# Fitting an antibody Fv to ArsC2

The surface covered by this antibody Fv ran from a β-strand, across a proline-containing loop, to a short helical stretch of the bacterial arsenate-mycothiol transferase ArsC2. All structures and effects on binding described here were computed, not measured.

Target sequence: MKRKVAFVCVHNSCRSQMAEGWAKKLGSDVLEAYSAGTEKYPEVKPLAVQVMEEAGVDMSDHHPKLLSDIPAEVDILITMGCNVECPYVPCQHIEDWGLTDPSGGPIEDYRKTRDIIKEKVEDLIQRVKNNQI

Starting Fv: VH: EVKLEESGGGLVQAGGSMKLSCVASGFTDTQYFTNWVRQSPEKGLEWVAEIIVLRPTVATHYAESVKGRFSISRDDSRSTVYLQMNNLRAEDTGIYYCTRINPTWYYAMDYWGQGTSVTVSS VL: DIVLTQSPASLAVSPGQRATISCRPSESLSYYEYQYLNWFQQKPGQPPKLLIYAASKLASGVPARFTGSGSGTDFSLNIHPMEEDDIAMYFCQQTYRKPKTFGGGTKLEIK

Folding the sequences together gives this model.
């Protein structure tokens, strides 16, 4: 049975969207991936879409969501750098990846973030496959 | 069998320092959210501090009444969480419990140690 | 801070009868469908023991005669049938917001 994973950041417009995109591309055999924000935001950052498309990940159906828009319970909760007011969603396992928000910076910051998230998603998938989480 | 065991309590003069320990054993989960809760006749049960391991980050939080005076830390090699208490006051007197938080049980405090007594004399 | 008002402060109940304890938070403990309200039992010289989590879910090893109910700002713990082993202090607790807070307690006795 696939593990439900939720990636959460403040606006669900960049980091958590990238993580959802990578998880769906790389881990759809073991993960059911969702993402959400703690605050409302109208769109995925255009630069986030651009850099993910450069890496072969289609983001065309991605949109910002709130925590109320994803499953009420998940197996794995991953926060992108919010460790104080993180969501109170029941889960079996929680991590905070502590990622810098590239928003407002140059496209190279988005590319760096994209690649760090890829590595963290790959590690997550392996830990799930190996029953380490 | 799951256990949390506190130690390090005792008598201390106001303005002094004391370090409490909480040793965990028998847990099979790799993640622990550890809290300190104290109890006194005057204030009842009072949450004091927490440490949350959110690989790779670690977060700590404190009740306002102890912020800046108390420090929570951990030593994974000993499965131990510490509460360093500085500049102690009479109102810090009480029984100090360490507890575990269970995220799957809506973050309830599902395991408690036996408690260690702290008396702060004026 | 979220204040939890417990009532009554003390309650005496005959064996076999029903004991009902109330907990009223100063603000809602609901996040979507979740209720962040817990109940604890404490006997003299012992640490608190978790009875009920998420308002109504029974903790492992706790007898079914304990039931929790309520939502938002109005919660209750029910003990039926009352047994001599249930003589203790009972506390509600919220984990919705920091600081986490406890009710003032209810002393339950045999009538």
């Amino acid at each position: 049975m696939k593990r439900k994973v939720a990636f959460v950041c403040v606006h669900n417009s960049c980091r958590s969207q990238m993580a959802e995109g990578w998880a769906k591309k790389l881990g759809s055999d073991v993960l059911e991936a969702y993402s959400a924000g703690t605050e409302k935001y109208p769109e995925v950052k255009p630069l986030a879409v651009q850099v993910m498309e450069e890496a072969g990940v289609d983001m065309s159906d991605h949109h910002p969501k709130l925590l109320s828009d994803i499953p009420a319970e998940v197996d794995i909760l991953i926060t992108m750098g919010c460790n104080v007011e993180c969501p109170y969603v029941p889960c079996q396992h929680i991590e905070d990846w502590g990622l810098t928000d590239p928003s407002g910076g140059p496209i190279e910051d988005y590319r760096k973030t994209r690649d760090i998230i890829k590595e963290k998603v790959e590690d997550l998938i392996q830990r799930v496959k190996n029953n380490q989480i | 069998e799951v256990k949390l065991e506190e130690s390090g309590g005792g008598l201390v003069q106001a303005g002094g320092s004391m370090k409490l320990s909480c040793v965990a054993s028998g847990f099979t989960d790799t993640q622990y959210f550890t809290n300190w809760v104290r109890q006194s006749p005057e204030k009842g049960l009072e949450w004091v501090a927490e440490i949350i391991v959110l690989r790779p980050t670690v977060a700590t939080h404190y009740a306002e009444s102890v912020k800046g005076r108390f420090s929570i830390s951990r030593d994974d090699s000993r499965s131990t969480v510490y509460l360093q208490m500085n500049n102690l006051r009479a109102e810090d007197t009480g029984i100090y419990y360490c507890t575990r938080i269970n995220p799957t049980w809506y973050y309830a405090m599902d395991y408690w140690g036996q408690g260690t007594s702290v008396t702060v004399s004026s | 801070d979220i204040v939890l008002t417990q009532s009554p402060a003390s309650l005496a109940v005959s064996p076999g009868q029903r004991a009902t304890i109330s907990c009223r938070p100063s603000e809602s403990l609901s996040y979507y469908e979740y209720q962040y309200l817990n109940w604890f039992q404490q006997k003299p010289g012992q640490p608190p023991k978790l009875l009920i989590y998420a308002a109504s879910k029974l903790a492992s090893g706790v007898p079914a005669r304990f039931t929790g109910s309520g939502s938002g700002t109005d919660f209750s713990l029910n003990i039926h049938p009352m047994e001599e082993d249930d003589i203790a202090m009972y506390f509600c607790q919220q984990t919705y917001r920091k600081p986490k807070t406890f009710g003032g307690g209810t002393k339950l006795e045999i009538k």

Residues are numbered sequentially along each chain, not by an antibody numbering scheme. The starting design served as the first lead.

## Trial 1

The first swaps were heavy-chain L54I and R55Y and light-chain Y32F. In CDR-H2, L54 had lain along target I94 to D96, while R55 formed a salt bridge with target D123 but sat near the like-charged R127. Light-chain Y32 had touched target S68.

The prediction was greatly improved binding, and this variant became the current lead. Y55 rested against target E95 and R127 and took over position 54's backbone hydrogen bond with D96. I54 kept target I94, and F32 reached target T38, L66 and L67. Relief of charge repulsion and broader nonpolar contact may both have helped.

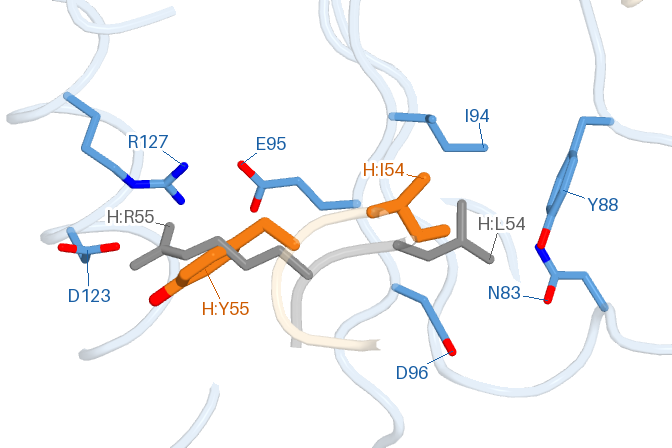
Heavy-chain R55Y and L54I near target I94, E95, D96 and R127, with old side chains gray, new ones orange and target residues blue. Only one of the repeated predictions is pictured each time, with dashes for its possible hydrogen bonds; the text follows the consensus of the predictions, so the two can differ.

## Trial 2

Heavy-chain I52Q and Y107F were combined with light-chain K57R. Only Y107, in CDR-H3, had made steady contact, touching target Y88 and V89 and hydrogen-bonding to the V89 backbone.

The variant was predicted to associate far less readily than the current lead. No reliable binding arrangement emerged, so contacts could not show which swap was responsible.

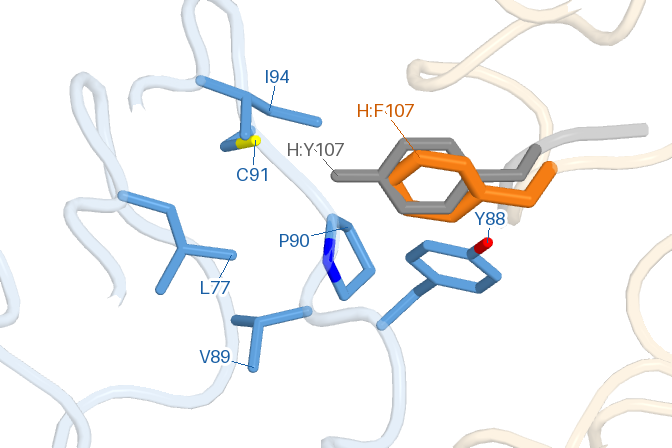
Heavy-chain Y107F near target Y88, V89 and I94.

## Trial 3

Heavy-chain Y107F was next joined by light-chain Y31E and Y96K. Both light-chain tyrosines had leaned on target P87, and Y31 also on L67.

Together these swaps were a large setback for predicted binding. The Fv could not be placed with confidence. Aromatic rings pack well against proline, and charged side chains were probably poor substitutes.

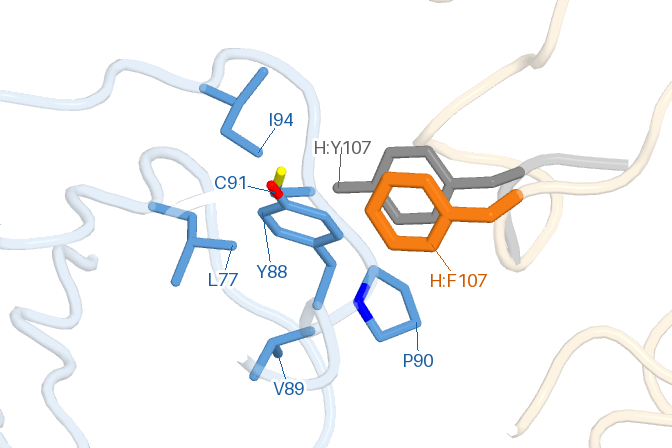
Heavy-chain Y107F beside target Y88, V89 and P90.

## Trial 4

Light-chain Y31T, Y36K and Y96L replaced three tyrosines around target P87. Y36 had also hydrogen-bonded to the backbone of target Y88.

Grafting them onto the current lead greatly loosened its modelled grip. The position of the Fv was again uncertain, plausibly because the proline had lost its aromatic surroundings.

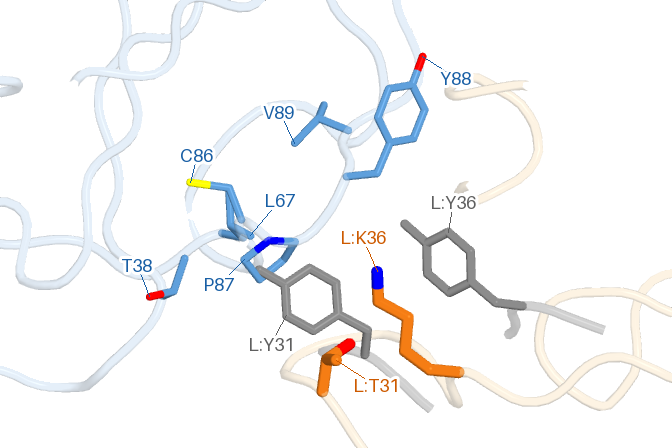
Light-chain Y31T and Y36K near target L67, P87 and Y88.

## Trial 5

The swaps were heavy-chain Y107N and light-chain Y31E and E33R. The tyrosines had covered target Y88, V89, L67 and P87 between them, whereas E33 only grazed target S68 and A72.

The variant was expected to bind far less tightly, and it gave no dependable complex. Putting polar groups against two largely nonpolar patches was a likely cause.

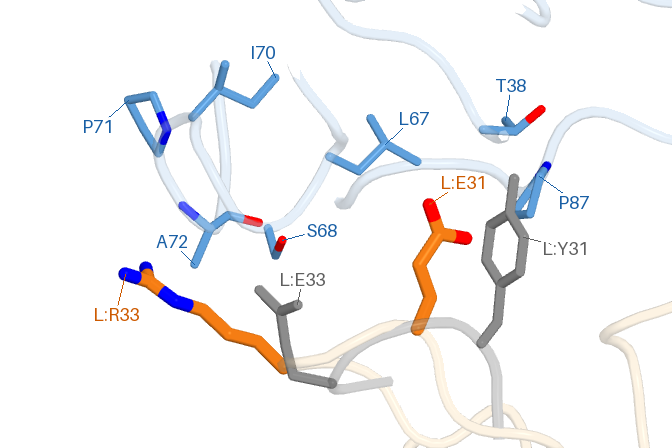
Light-chain Y31E and E33R near target L67, S68, A72 and P87.

## Trial 6

This trial made heavy-chain Q31R, F33W and Y107F. Q31 had hydrogen-bonded to target H93 and the I94 backbone, F33 had touched target Y88 and I94, and Y107 had held target Y88 and V89.

Computed binding was about as strong as in the current lead, which was retained. R31 made no steady contact, W33 touched target I94, and F107 lost its hydrogen bond but spanned target Y88 and I94. Heavy-chain Y55 gained a backbone hydrogen bond with target I94. Gains and losses apparently balanced.

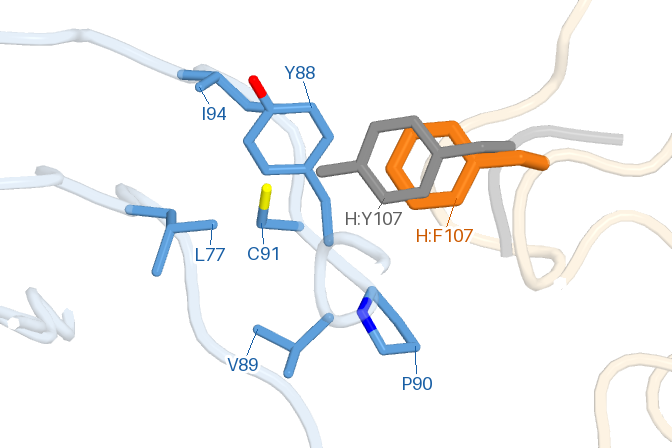
Heavy-chain Y107F with target Y88, V89 and I94.

## Trial 7

Heavy-chain F33W and Y107F returned, now with heavy-chain T104S. T104 had touched target Q92 and made a backbone hydrogen bond with target C91.

The model indicated improved binding, and all three swaps entered the current lead. S104 added a side-chain hydrogen bond to the target C91 backbone, F107 covered target Y88, V89 and I94, and heavy-chain Y55 again paired with the strand at I94. The advantage over trial 6 could have come from the serine, from keeping heavy-chain Q31, or from both.

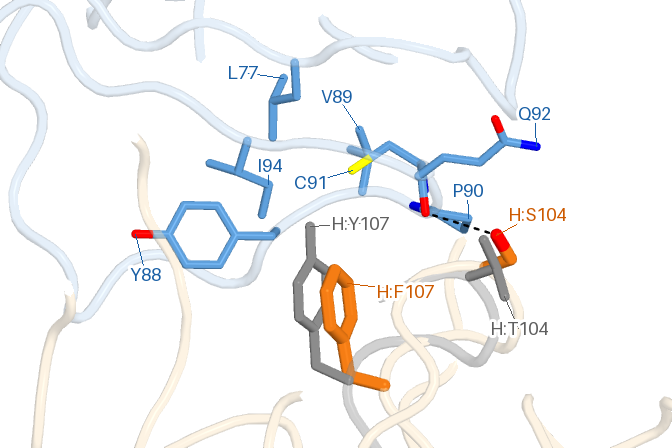
Heavy-chain Y107F and T104S near target Y88, C91, Q92 and I94.

## Trial 8

Heavy-chain I52K accompanied light-chain Y31L and F32Y. I52 had only brushed target Y88, Y31 had bridged target L67 and P87, and F32 had covered target T38 and L66 to S68.

The variant was predicted to associate much less readily. K52 remained peripheral, L31 lost target L67, and Y32 lost target T38. Heavy-chain Y55 also gave up its backbone bond with target I94, so thinner contact at both ends of the site probably contributed.

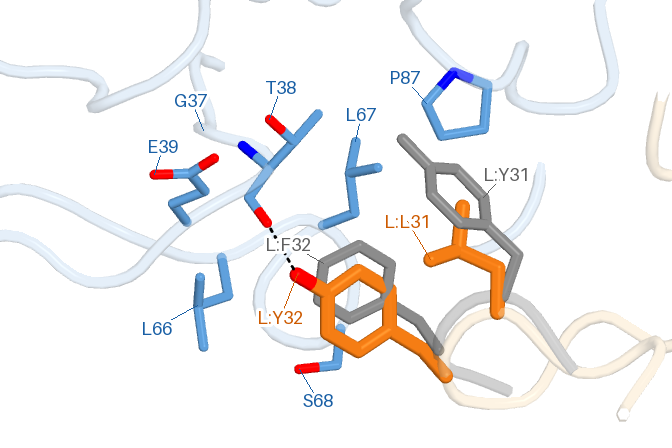
Light-chain F32Y and Y31L near target T38, L66, L67 and P87.

## Trial 9

The swaps were heavy-chain T34M and light-chain E33G and K57R. E33 had skimmed target S68 and A72, and the other two had no steady partner.

Introduced together, they improved predicted binding and were carried forward. R57, in CDR-L2, formed a salt bridge with target E73, while M34 and G33 made no lasting contact. Heavy-chain F107 gained target P90, and heavy-chain S104 traded its backbone bond with target C91 for a hydrogen bond to Q92. The salt bridge was a plausible contributor, although K57R had also been part of the unfavorable trial 2.

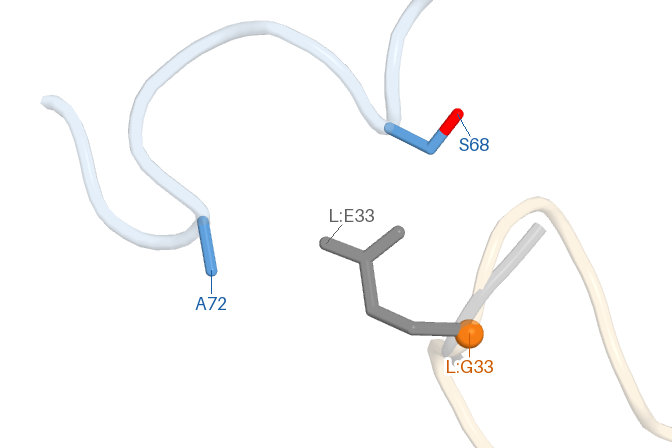
Light-chain E33G near target S68 and A72.

## Trial 10

Light-chain Y31L was tried with light-chain T95S and K100R. Y31 had covered target L67, C86 and P87, and the two CDR-L3 residues had no steady contact.

Adding these swaps sharply weakened the computed grip. L31 kept only target P87, S95 hardly reached it, and R100 found no partner. As in trial 8, leucine seemed too short to span the patch.

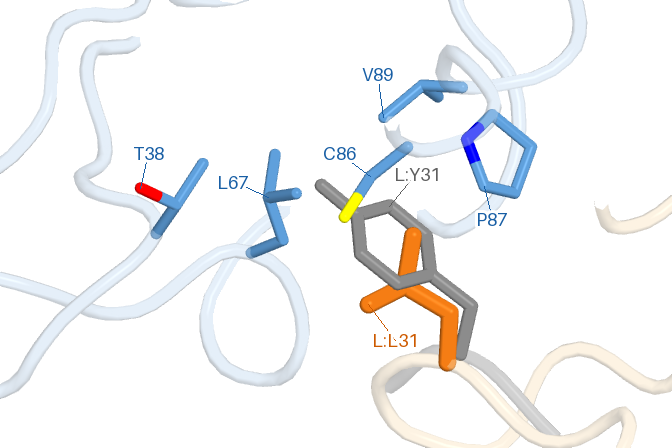
Light-chain Y31L near target L67, C86 and P87.

## Trial 11

Heavy-chain D29F, T30S and Q31R altered CDR-H1. Of the old residues, only Q31 had reached the target, lightly at Q92.

The variant was expected to bind about as well as the current lead and did not replace it. R31 hydrogen-bonded to target Q92 through its backbone, heavy-chain W33 gained target Y88, and F29 and S30 made no steady contact. These side chains probably lay too far out to matter much.

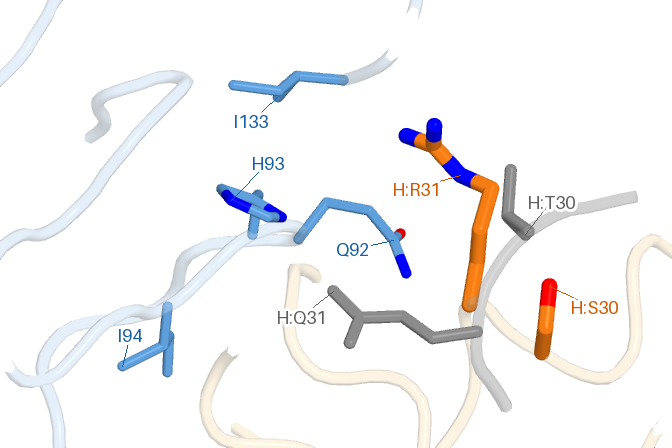
Heavy-chain Q31R and T30S near target Q92, H93 and I94.

## Trial 12

The swaps were heavy-chain I54Y, Y55H and P103F. I54 had touched target Y88 and I94 to D96, Y55 had made backbone bonds with target I94 and D96, and P103 had made one with target C91.

Modelled binding was far weaker, and no trustworthy placement was found. Bulkier residues at 54 and 103 may have obstructed the close approach that backbone pairing requires.

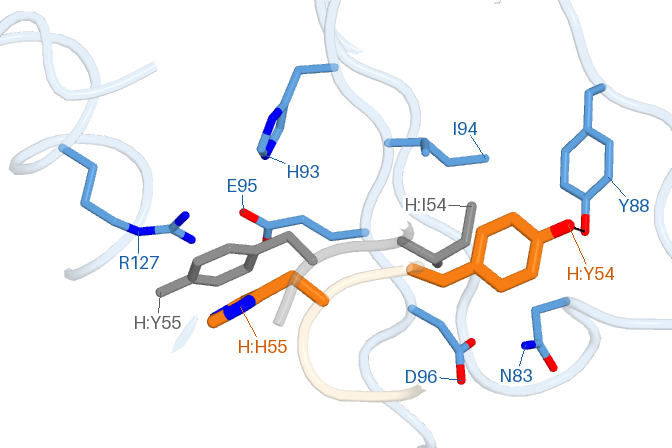
Heavy-chain Y55H and I54Y near target H93 to D96 and R127.

## Trial 13

Heavy-chain D29F and Q31K were combined with light-chain Y31E. D29 and Q31 had made little or no contact, while Y31 had rested on target L67, C86 and P87.

The prediction was severely impaired binding. K31 made a backbone hydrogen bond to target Q92, but E31 made no steady contact, and neighboring light-chain F32 lost target L66 and S68. Since similar heavy-chain swaps were tolerated in trial 11, the carboxylate facing a nonpolar patch was the likeliest cause.

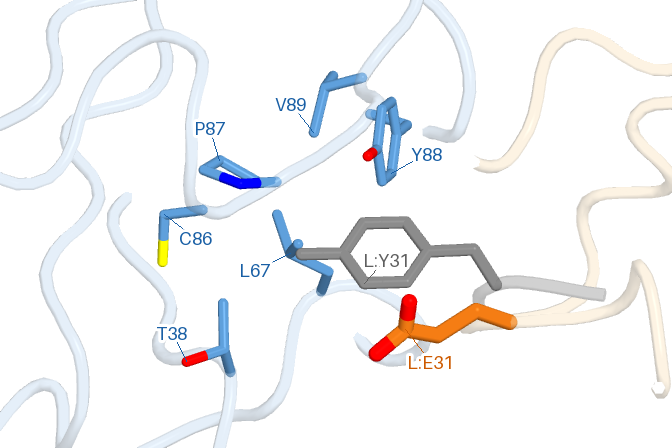
Light-chain Y31E near target L67, C86 and P87.

## Trial 14

Heavy-chain I54A and F107I were joined by light-chain Y36A. I54 had lined the target strand, F107 had covered target Y88 to P90 and I94, and Y36 had held target P87 and the Y88 backbone.

The variant was predicted to associate far less readily. The Fv shifted: A54 just grazed target D96, I107 kept only target Y88, and A36 lost contact. Heavy-chain Y55 lost both backbone bonds, although heavy-chain V53 picked up the one with target D96. The smaller side chains probably left the interface underfilled.

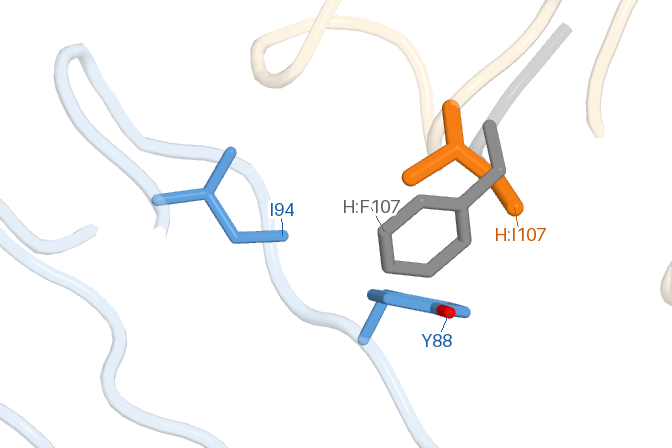
Heavy-chain F107I near target Y88 and I94, with the old binder laid onto the new pose.

## Trial 15

This trial made heavy-chain I54V, Y55W and F107R. Y55 had touched target H93, E95 and R127, while I54 and F107 shared target Y88 and I94.

The combination was a major setback for computed binding. W55 preserved the tyrosine's contacts, but V54 lost target Y88 and I94, and R107 only brushed target C86 and I94. Uncovering this hydrophobic pair and placing a charge beside it probably explained the loss.

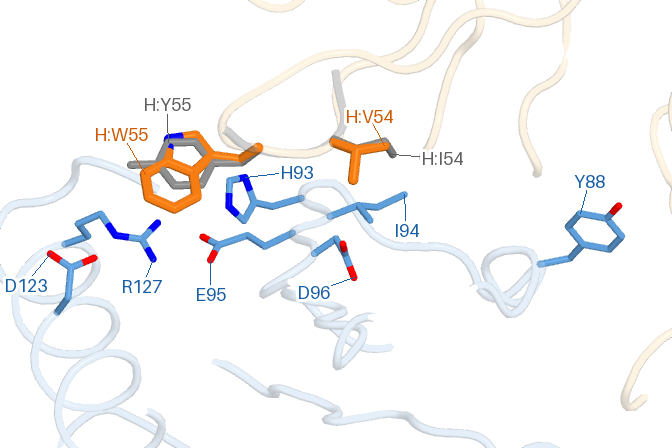
Heavy-chain Y55W and I54V near target Y88, I94, E95 and R127.

## Trial 16

Heavy-chain S104T accompanied light-chain Y31F and Y96R. S104 had hydrogen-bonded to target Q92, Y31 had covered target L67, C86 and P87, and Y96 had touched P87.

These swaps loosened the predicted grip. T104 touched target C91 but lost the Q92 bond, F31 kept target L67 and P87, and R96 scarcely reached P87. Heavy-chain Y55 also lost its backbone bond with target D96. Keeping a ring at light-chain 31 may explain why the decline was milder than in other trials that changed this position.

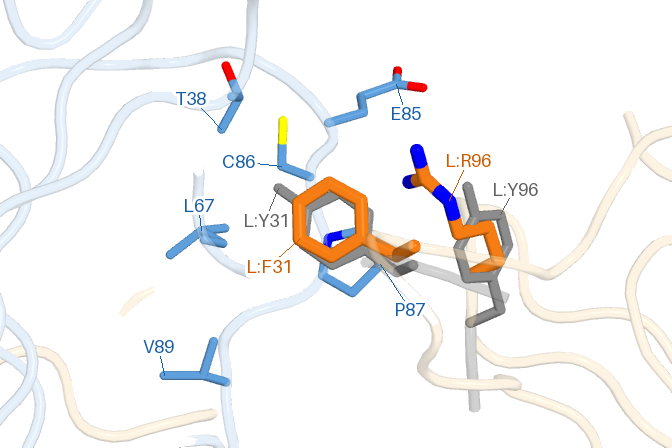
Light-chain Y31F and Y96R near target L67, C86 and P87.

## The final design

The best design came from trial 9. It carried heavy-chain F33W, T34M, L54I, R55Y, T104S and Y107F and light-chain Y32F, E33G and K57R. Its interface was modelled with confidence, and it was predicted to bind far better than the start.

Final Fv: VH: EVKLEESGGGLVQAGGSMKLSCVASGFTDTQYWMNWVRQSPEKGLEWVAEIIVIYPTVATHYAESVKGRFSISRDDSRSTVYLQMNNLRAEDTGIYYCTRINPSWYFAMDYWGQGTSVTVSS VL: DIVLTQSPASLAVSPGQRATISCRPSESLSYFGYQYLNWFQQKPGQPPKLLIYAASRLASGVPARFTGSGSGTDFSLNIHPMEEDDIAMYFCQQTYRKPKTFGGGTKLEIK

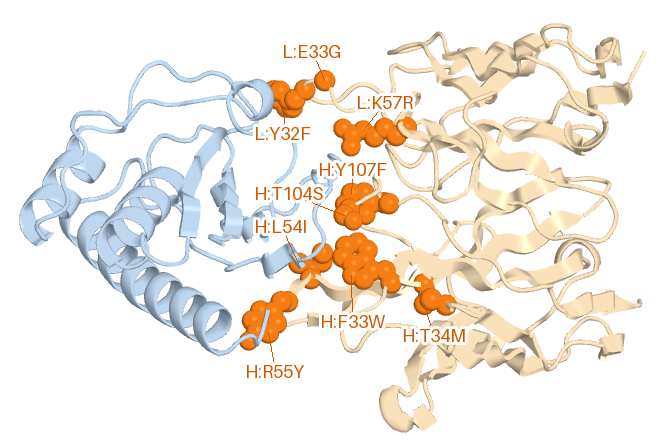
The final complex, with the target pale blue, the binder pale orange and side chains that differ from the start as orange spheres.

## What the target wants from a binder

Because swaps always came in groups, preferences at single positions remain inferences. Around target L67 and P87, the predictions favored aromatic rings: tyrosines at light-chain 31, 36 and 96, and phenylalanine at light-chain 32. Every variant that replaced light-chain Y31 fared worse.

Target Y88 to P90 and I94 suited substantial hydrophobic side chains, supplied by heavy-chain W33, I54 and F107, with heavy-chain Y106 and light-chain Y34 against P90. The target strand favored backbone pairing at I94 and D96, with an uncharged aromatic at heavy-chain 55 beside target R127. Polar contacts completed the site, from heavy-chain P103's backbone to target C91, heavy-chain S104 to target Q92, and light-chain R57 to target E73.

The predictions argued against charges on the nonpolar patches, against smaller side chains at heavy-chain 54 or the light-chain tyrosines, and against bulk that could disturb the backbone pairing.